# Mutations in a minibinder against a DUF4258 domain-containing protein

The surface covered by the binder combined two helices with neighbouring loops and a strand, presenting hydrophobic side chains alongside polar groups and exposed backbone. It belonged to a DUF4258 domain-containing protein from Candidatus Desantisbacteria. All structures and binding outcomes described here were computed by a predictive model, not measured.

Target sequence: MKLHEIQALVKSGAFTIKSHSLPHRLKEGFAINDMIYAVLNGKIIEEYPDRSRVLIYASIPMLTKTILPLHVVCDYSDPEWIYSSGA

Starting 90-residue minibinder: ELIDLLEAAADASDDKKLKKEVKELAKAVKKDPDKMAELISFIERMMKKDKKMKKFVKKNRNDFKKAFKKQGGVYEIMGKNFLAAADDDN

Computed backbone of the complex, before any changes:
């Protein structure tokens, strides 16, 4: 699935966030909505078409223009699923 | 309007640097609506550390809920996450 197609689904609200690392990300200072931001503004850096997954990378702007990396896995076999896979 | 509410939340803070960054980001959103997610996420992160911002959002919860719903699509979902973050007293 193309990045703009994934982004269109997210913009319409046709997704769910699933993440085992969510509590850890919150302790690192990320907001839950940073995952949504990352999909909307990130880039695909790895593709796993046999598993219907892509790895999206985004730079999250923090206070004082500090930028932190966020990696998000999107599973497009079920458009209700967005995973988070590390900072 | 959602942008105006988000700016007002930042204006509740005593942090001059935060207010300046929010004002600049809000101007960018007015020119490019695709930056709305960035503004929402930024305010959400800041109110975790700023009790005055959190208090403003909680006091105006209904206005924020209506504004997020009016924005529609992904922003209704982001609004639920945003308001849950404001209700977190820790």
């Amino acid at each position: 699935m193309k990045l703009h197609e994934i982004q269109a689904l997210v913009k319409s609200g046709a997704f769910t966030i699933k993440s085992h690392s969510l509590p850890h990300r919150l302790k690192e200072g990320f907001a839950i909505n940073d995952m949504i931001y990352a999909v909307l503004n990130g880039k695909i850096i790895e593709e796993y078409p046999d598993r219907s997954r892509v790895l999206i990378y985004a730079s999250i702007p923090m206070l004082t223009k500090t930028i932190l990396p966020l990696h998000v896995v999107c599973d497009y076999s079920d458009p209700e699923w967005i995973y988070s896979s590390g900072a | 309007e959602l942008i105006d509410l988000l700016e007002a939340a930042a204006d509740a803070s005593d942090d001059k640097k935060l207010k300046k960054e929010v004002k600049e980001l809000a101007k960018a959103v007015k020119k490019d609506p695709d930056k709305m997610a960035e503004l929402i996420s930024f305010i959400e992160r800041m109110m975790k550390k700023d009790k005055k911002m959190k208090k403003f959002v909680k006091k105006n919860r209904n206005d924020f809920k209506k504004a997020f719903k009016k924005q529609g699509g992904v922003y209704e979902i982001m609004g639920k996450n945003f308001l849950a973050a404001a209700d977190d007293d820790n």

The starting design, which served as the first running best, engaged the target mainly through its third and fifth helices, with a smaller contact from its second.

## Trial 1: Glu21Leu/Arg45Leu

Binder Glu21, in helix 2, lay against target Leu63 and hydrogen-bonded to the Thr64 backbone. Arg45, in helix 3, touched target Ala31 and Met62, formed a salt bridge with Asp34 and hydrogen-bonded to the Pro61 backbone. The Glu21Leu/Arg45Leu variant was predicted to bind far less strongly than the running best. It could not be placed reliably on the target, plausibly because leucine side chains can form none of those polar bonds.

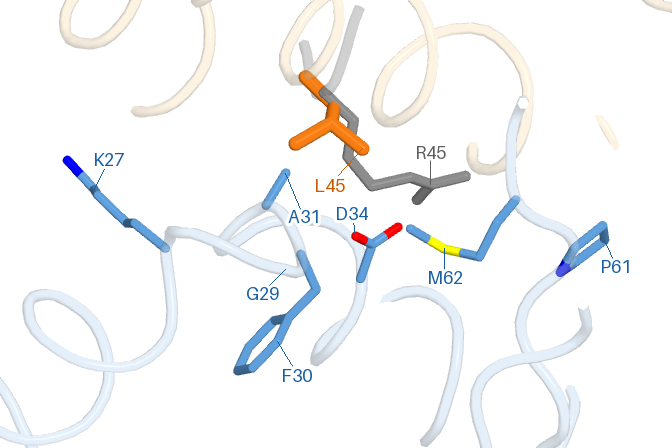
Arg45Leu near target Ala31, Asp34, Pro61 and Met62, with the old side chain gray, the new one orange and target residues blue. In every panel, a dashed line is a polar contact in that particular model; some don't hold up in repeat predictions, and the text doesn't count them.

## Trial 2: Val74Gln/Met78Tyr

In helix 5, binder Val74 sat among target Val10, Lys11 and Phe15, while Met78 contacted target Asn33 and Ile36. Benchmarked against the running best, Val74Gln/Met78Tyr ranked far lower for predicted binding. No dependable arrangement of the complex emerged. A polar amide in a largely hydrophobic patch, or a rigid ring replacing flexible methionine, may have disrupted the fit.

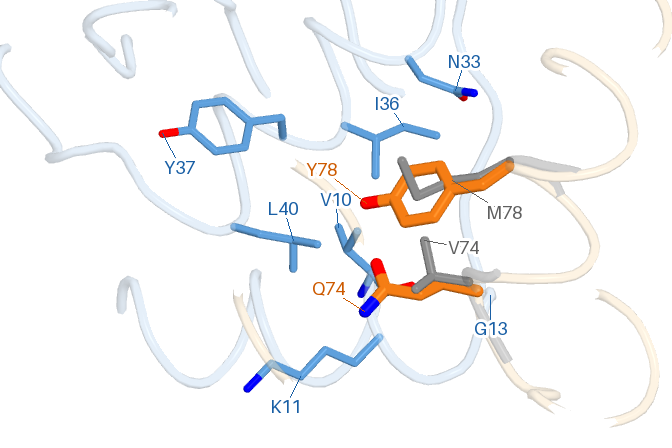
Val74Gln/Met78Tyr superimposed on the earlier design's pose, near target Val10, Lys11, Asn33 and Ile36.

## Trial 3: Ala37Asn/Val74Glu

Binder Ala37, in helix 3, grazed target Tyr37 and Leu40, and Val74 occupied the patch around target Val10 and Phe15. The model indicated that Ala37Asn/Val74Glu weakened the interface. The new contacts were uncertain, but the cost of burying a polar group at position 74 would fit both this trial and the preceding one.

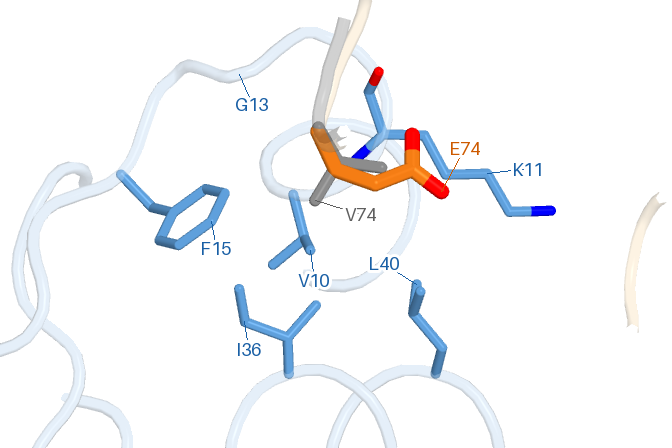
Val74Glu beside target Val10, Lys11, Phe15 and Ile36.

## Trial 4: Lys17His/Glu21Asp

In helix 2, binder Lys17 only brushed target Thr64, whereas Glu21 reached both target Leu63 and the Thr64 backbone. For Lys17His/Glu21Asp, predicted affinity was similar to that of the running best, which was retained. His17 made no persistent contact, and Asp21 rested against target Thr64 without the hydrogen bond. That bond therefore seemed dispensable, pointing to Arg45Leu as the likelier cause of the loss in trial 1.

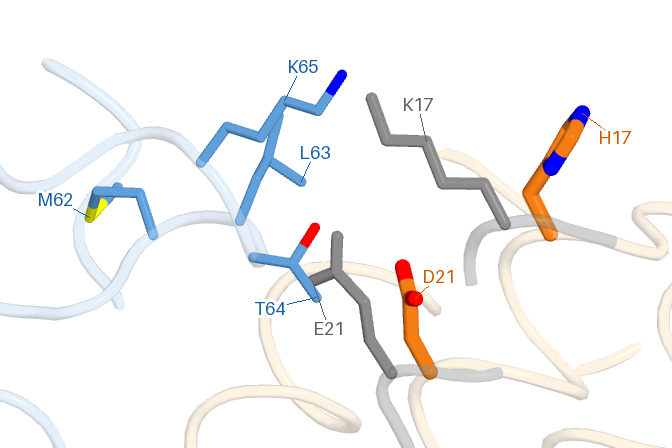
Lys17His/Glu21Asp near target Leu63, Thr64 and Lys65.

## Trial 5: Glu44Lys/Lys48Arg

In helix 3, binder Glu44 touched target Ala31 and hydrogen-bonded to Asn33, while binder Lys48 bonded to the target Phe30 backbone. With Glu44Lys/Lys48Arg, computed binding deteriorated sharply relative to the running best. The model settled on no reliable placement. Lysine cannot accept a side-chain hydrogen bond as glutamate does, which may explain the loss, although the larger arginine could also have contributed.

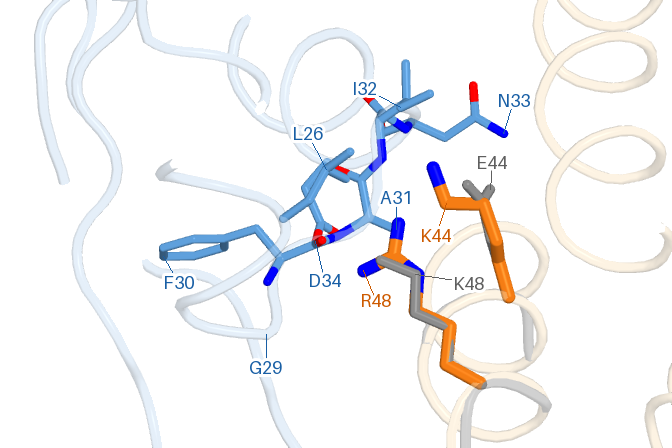
Glu44Lys/Lys48Arg overlaid on the earlier design's pose, near target Phe30, Ala31 and Asn33.

## Trial 6: Glu38Leu/Met46Phe

Also in helix 3, binder Glu38 lay against target Tyr37 and Pro61, and Met46 against target Leu63. The Glu38Leu/Met46Phe variant was predicted to bind about as strongly as the running best and was not adopted. Both new side chains kept the same partners, suggesting that these nonpolar contacts tolerated some variation in shape.

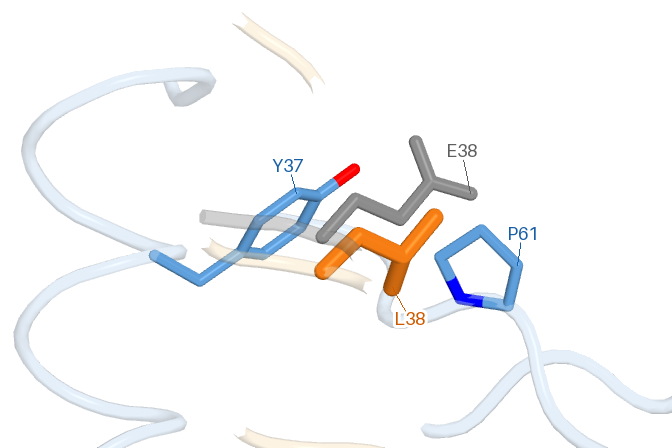
Glu38Leu beside target Tyr37 and Pro61.

## Trial 7: Glu38Trp/Arg45Thr

Binder Glu38 adjoined target Tyr37 and Pro61, and Arg45 linked target Asp34 with the Pro61 backbone. Compared with the running best, Glu38Trp/Arg45Thr ranked lower for predicted binding. Trp38 preserved the earlier contacts, but Thr45 scarcely reached target Asp34 and Met62. The short, neutral side chain lost both the salt bridge and the hydrogen bond, the likely source of the decline.

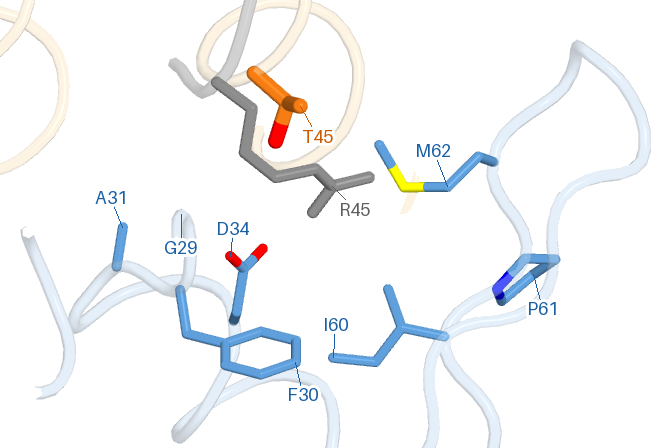
Arg45Thr near target Asp34, Pro61 and Met62.

## Trial 8: Leu18Trp/Ser41His

Binder Leu18, in helix 2, made marginal contact with target Leu63, and Ser41, in helix 3, hydrogen-bonded to the target Asn33 backbone. According to the model, Leu18Trp/Ser41His left the interface about as strong, and the pair was not kept. Trp18 leaned on target Leu63, while His41 bonded to target Asp34 and touched Tyr37. Elsewhere, the binder's own Asp34 gained a salt bridge to target Lys11, and binder Glu38 lost contact with target Pro61. Gains and losses may have cancelled.

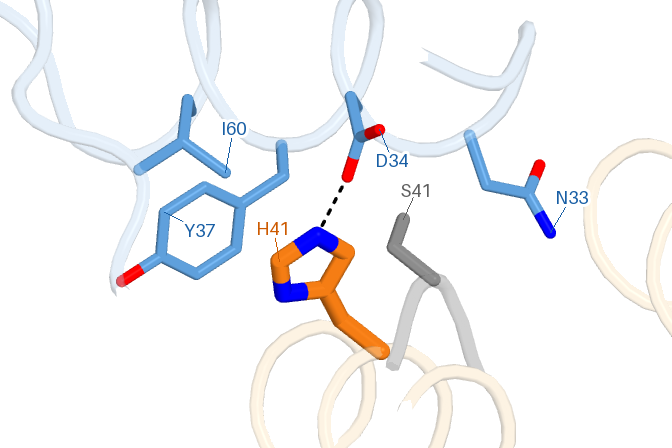
Ser41His among target Asn33, Asp34 and Tyr37.

## Trial 9: Ala37Tyr/Glu44Leu

Binder Ala37 lay just within reach of target Tyr37 and Leu40, while Glu44 engaged target Ala31 and Asn33. For Ala37Tyr/Glu44Leu, predicted affinity was lower than that of the running best. The new tyrosine met target Leu40, and Leu44 touched target Phe30 instead of its former partners. Losing the hydrogen bond to Asn33 plausibly outweighed the added hydrophobic contact.

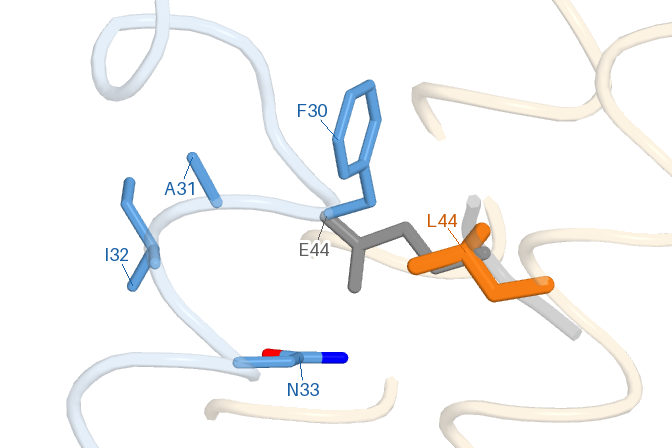
Glu44Leu near target Phe30, Ala31 and Asn33.

## Trial 10: Glu38Leu/Lys49Phe

Binder Glu38 contacted target Tyr37 and Pro61, whereas Lys49, farther along helix 3, had no consistent target partner. With Glu38Leu/Lys49Phe, computed binding improved, and the variant became the running best. Leu38 kept both contacts, Phe49 made no steady one, and binder Ser41 gained contact with target Asp34. Leucine may suit the two rings better than a charged residue, but it had brought no net gain alongside Met46Phe, so the contacts did not clearly explain the improvement.

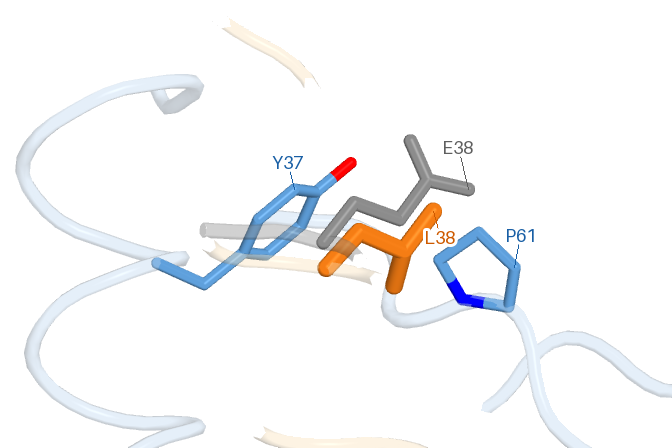
Glu38Leu with target Tyr37 and Pro61.

## Trial 11: Leu38Arg/Asn81Tyr

The binder's new Leu38 rested on target Tyr37 and Pro61, while Asn81, in helix 5, touched target Ile32 and hydrogen-bonded to Asn33. The Leu38Arg/Asn81Tyr variant was expected to bind less strongly than the running best. Arg38 retained the same neighbours, and Tyr81 reached target Ile17 and Ile32 but gave up Asn33. The missing hydrogen bond, the charge at position 38, or both could have been responsible.

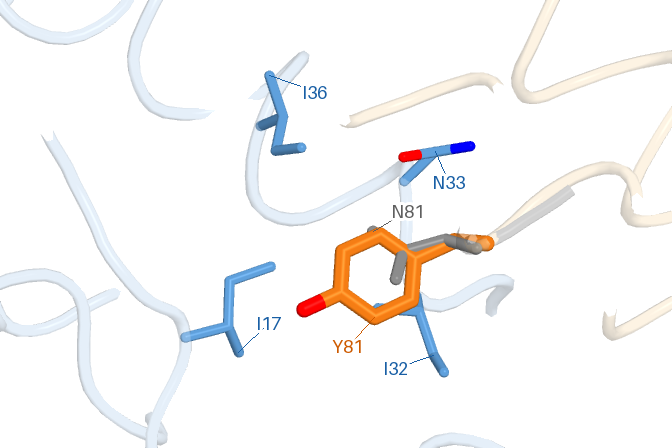
Asn81Tyr near target Ile17, Ile32 and Asn33.

## Trial 12: Phe42Tyr/Arg45Ile

Binder Phe42, in helix 3, abutted target Leu63, and Arg45 held target Asp34 and the Pro61 backbone. Set against the running best, Phe42Tyr/Arg45Ile ranked far lower for predicted binding. Tyr42 still met Leu63, but Ile45 touched only target Ile60. Binder Ser41 also lost its packing against target Asn33 and Asp34, and Leu38 against target Pro61. Removing the cation apparently unsettled this stretch of helix, despite new contacts elsewhere.

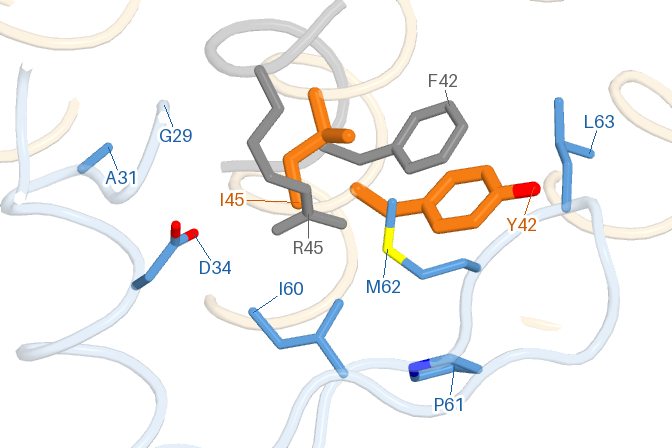
Phe42Tyr/Arg45Ile near target Asp34, Ile60, Pro61 and Leu63.

## Trial 13: Ala37Phe/Arg45Glu

In the running best, binder Ala37 touched target Tyr37, and Arg45 paired with target Asp34. The model indicated that Ala37Phe/Arg45Glu greatly weakened the interface. No trustworthy bound geometry was obtained. Glutamate would be expected to repel Asp34 and could not donate a hydrogen bond to the target backbone; the bulky phenylalanine may have added strain.

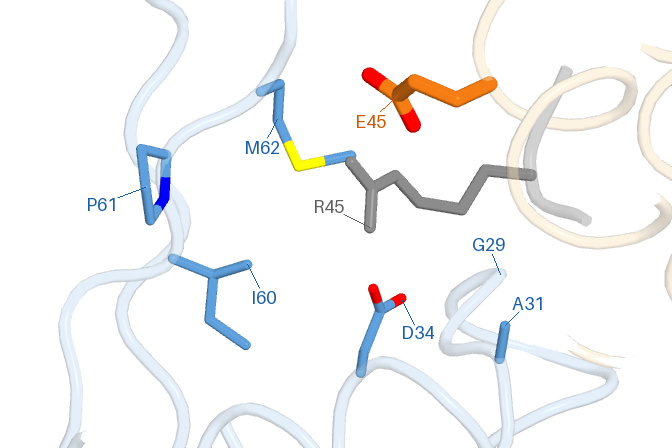
Arg45Glu near target Asp34, Pro61 and Met62.

## Trial 14: Glu21Tyr/Arg45Lys

Binder Glu21 lay against target Leu63, while Arg45 contacted target Asp34, Pro61 and Met62. For Glu21Tyr/Arg45Lys, predicted affinity was higher than that of the running best, and both mutations were carried forward. Tyr21 only skimmed target Pro61. Lys45 preserved the salt bridge and the hydrogen bond while adding contacts with target Phe30, Ala31 and Leu63, and binder Phe49 now reached Leu63 too. The slimmer cation probably fitted more closely, although its effect was not isolated.

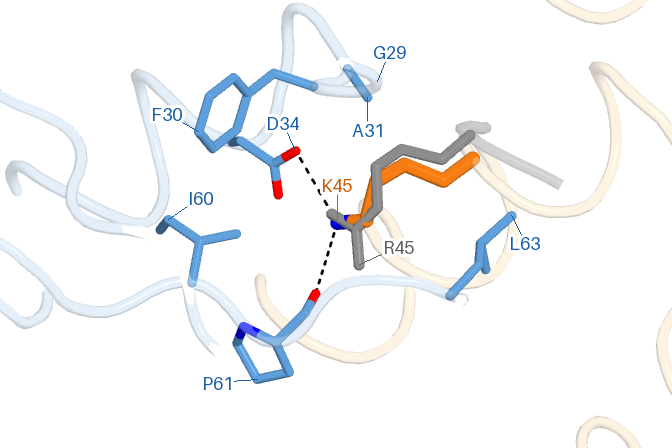
Arg45Lys among target Phe30, Ala31, Asp34, Pro61 and Leu63.

## Trial 15: Glu44Gln/Lys48Tyr

Binder Glu44 engaged target Ala31 and Asn33, and Lys48 hydrogen-bonded to the backbone of target Leu26 and Phe30. With Glu44Gln/Lys48Tyr, computed binding deteriorated relative to the running best. Gln44 reproduced the glutamate's contacts, including its hydrogen bond, whereas Tyr48 found no stable partner. The lost bonds at position 48 were the likelier cause, though neutralizing position 44 may also have mattered.

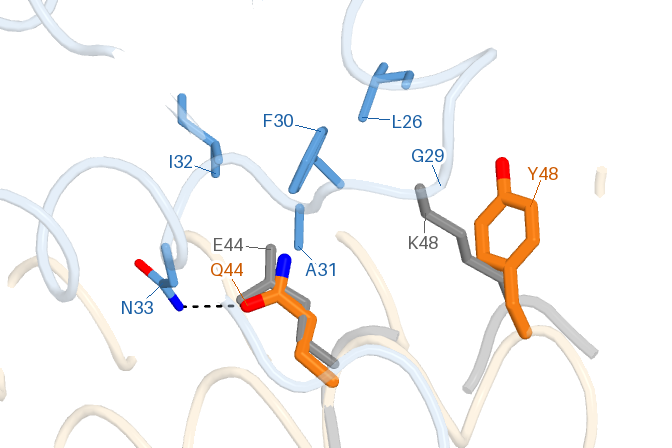
Glu44Gln/Lys48Tyr near target Leu26, Phe30, Ala31 and Asn33.

## Trial 16: Ala37Val/Met47Leu

In helix 3, binder Ala37 touched target Tyr37, and Met47 made no sustained target contact. The Ala37Val/Met47Leu variant was predicted to bind more strongly and became the running best. Val37 spanned target Tyr37 and Leu40, Leu47 remained off the interface, and binder Val74 gained contact with target Ile36. Valine plausibly filled a small hydrophobic gap less suited to polar asparagine or large aromatics, though Leu47 could have helped indirectly.

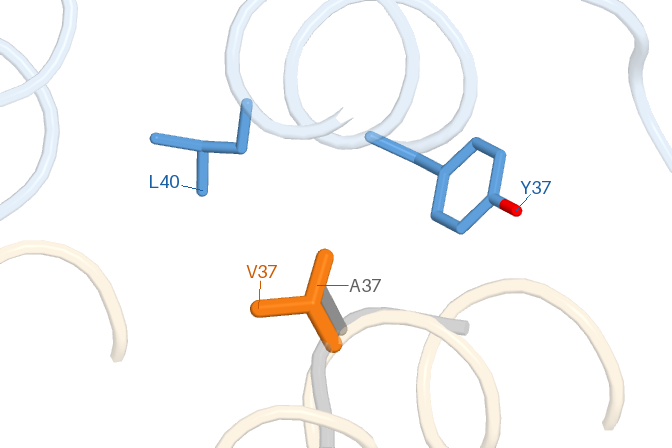
Ala37Val beside target Tyr37 and Leu40.

## Final design

The overall best design carried Glu21Tyr/Ala37Val/Glu38Leu/Arg45Lys/Met47Leu/Lys49Phe. It ranked far above the starting design for predicted binding, and its interface was modelled with confidence.

Final sequence: ELIDLLEAAADASDDKKLKKYVKELAKAVKKDPDKMVLLISFIEKMLKFDKKMKKFVKKNRNDFKKAFKKQGGVYEIMGKNFLAAADDDN

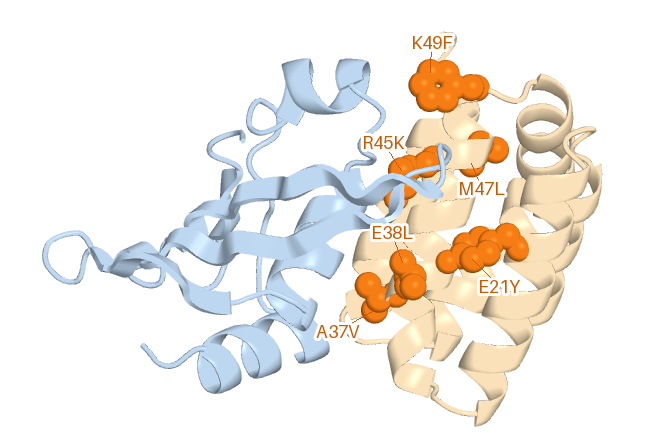
The whole final complex, with the target pale blue, the binder pale orange and side chains that differ from the start as orange spheres.

## What the target wants from a binder

The predictions favored a long, positively charged side chain at binder position 45, able to reach both target Asp34 and the Pro61 backbone. Lysine served in the best design, and every variant with a neutral or acidic residue there fared worse. They also favored keeping binder Glu44 and Asn81 as hydrogen-bond partners for target Asn33, and Lys48 as a donor to the backbone of target Leu26 and Phe30.

Around this polar centre, the favored contacts were hydrophobic: binder Val37 and Leu38 around target Tyr37; binder Leu18, Phe42 and Met46 around target Leu63; and binder Val74, Ile77 and Met78 across the patch containing target Val10, Phe15 and Ile36. Helix 2 appeared comparatively tolerant of change.

The predictions disfavored trading the central hydrogen bonds for hydrophobic bulk, placing polar residues at binder position 74, and placing aromatic or polar residues at position 37. Because mutations were always made in pairs, these preferences for individual positions remained inferences.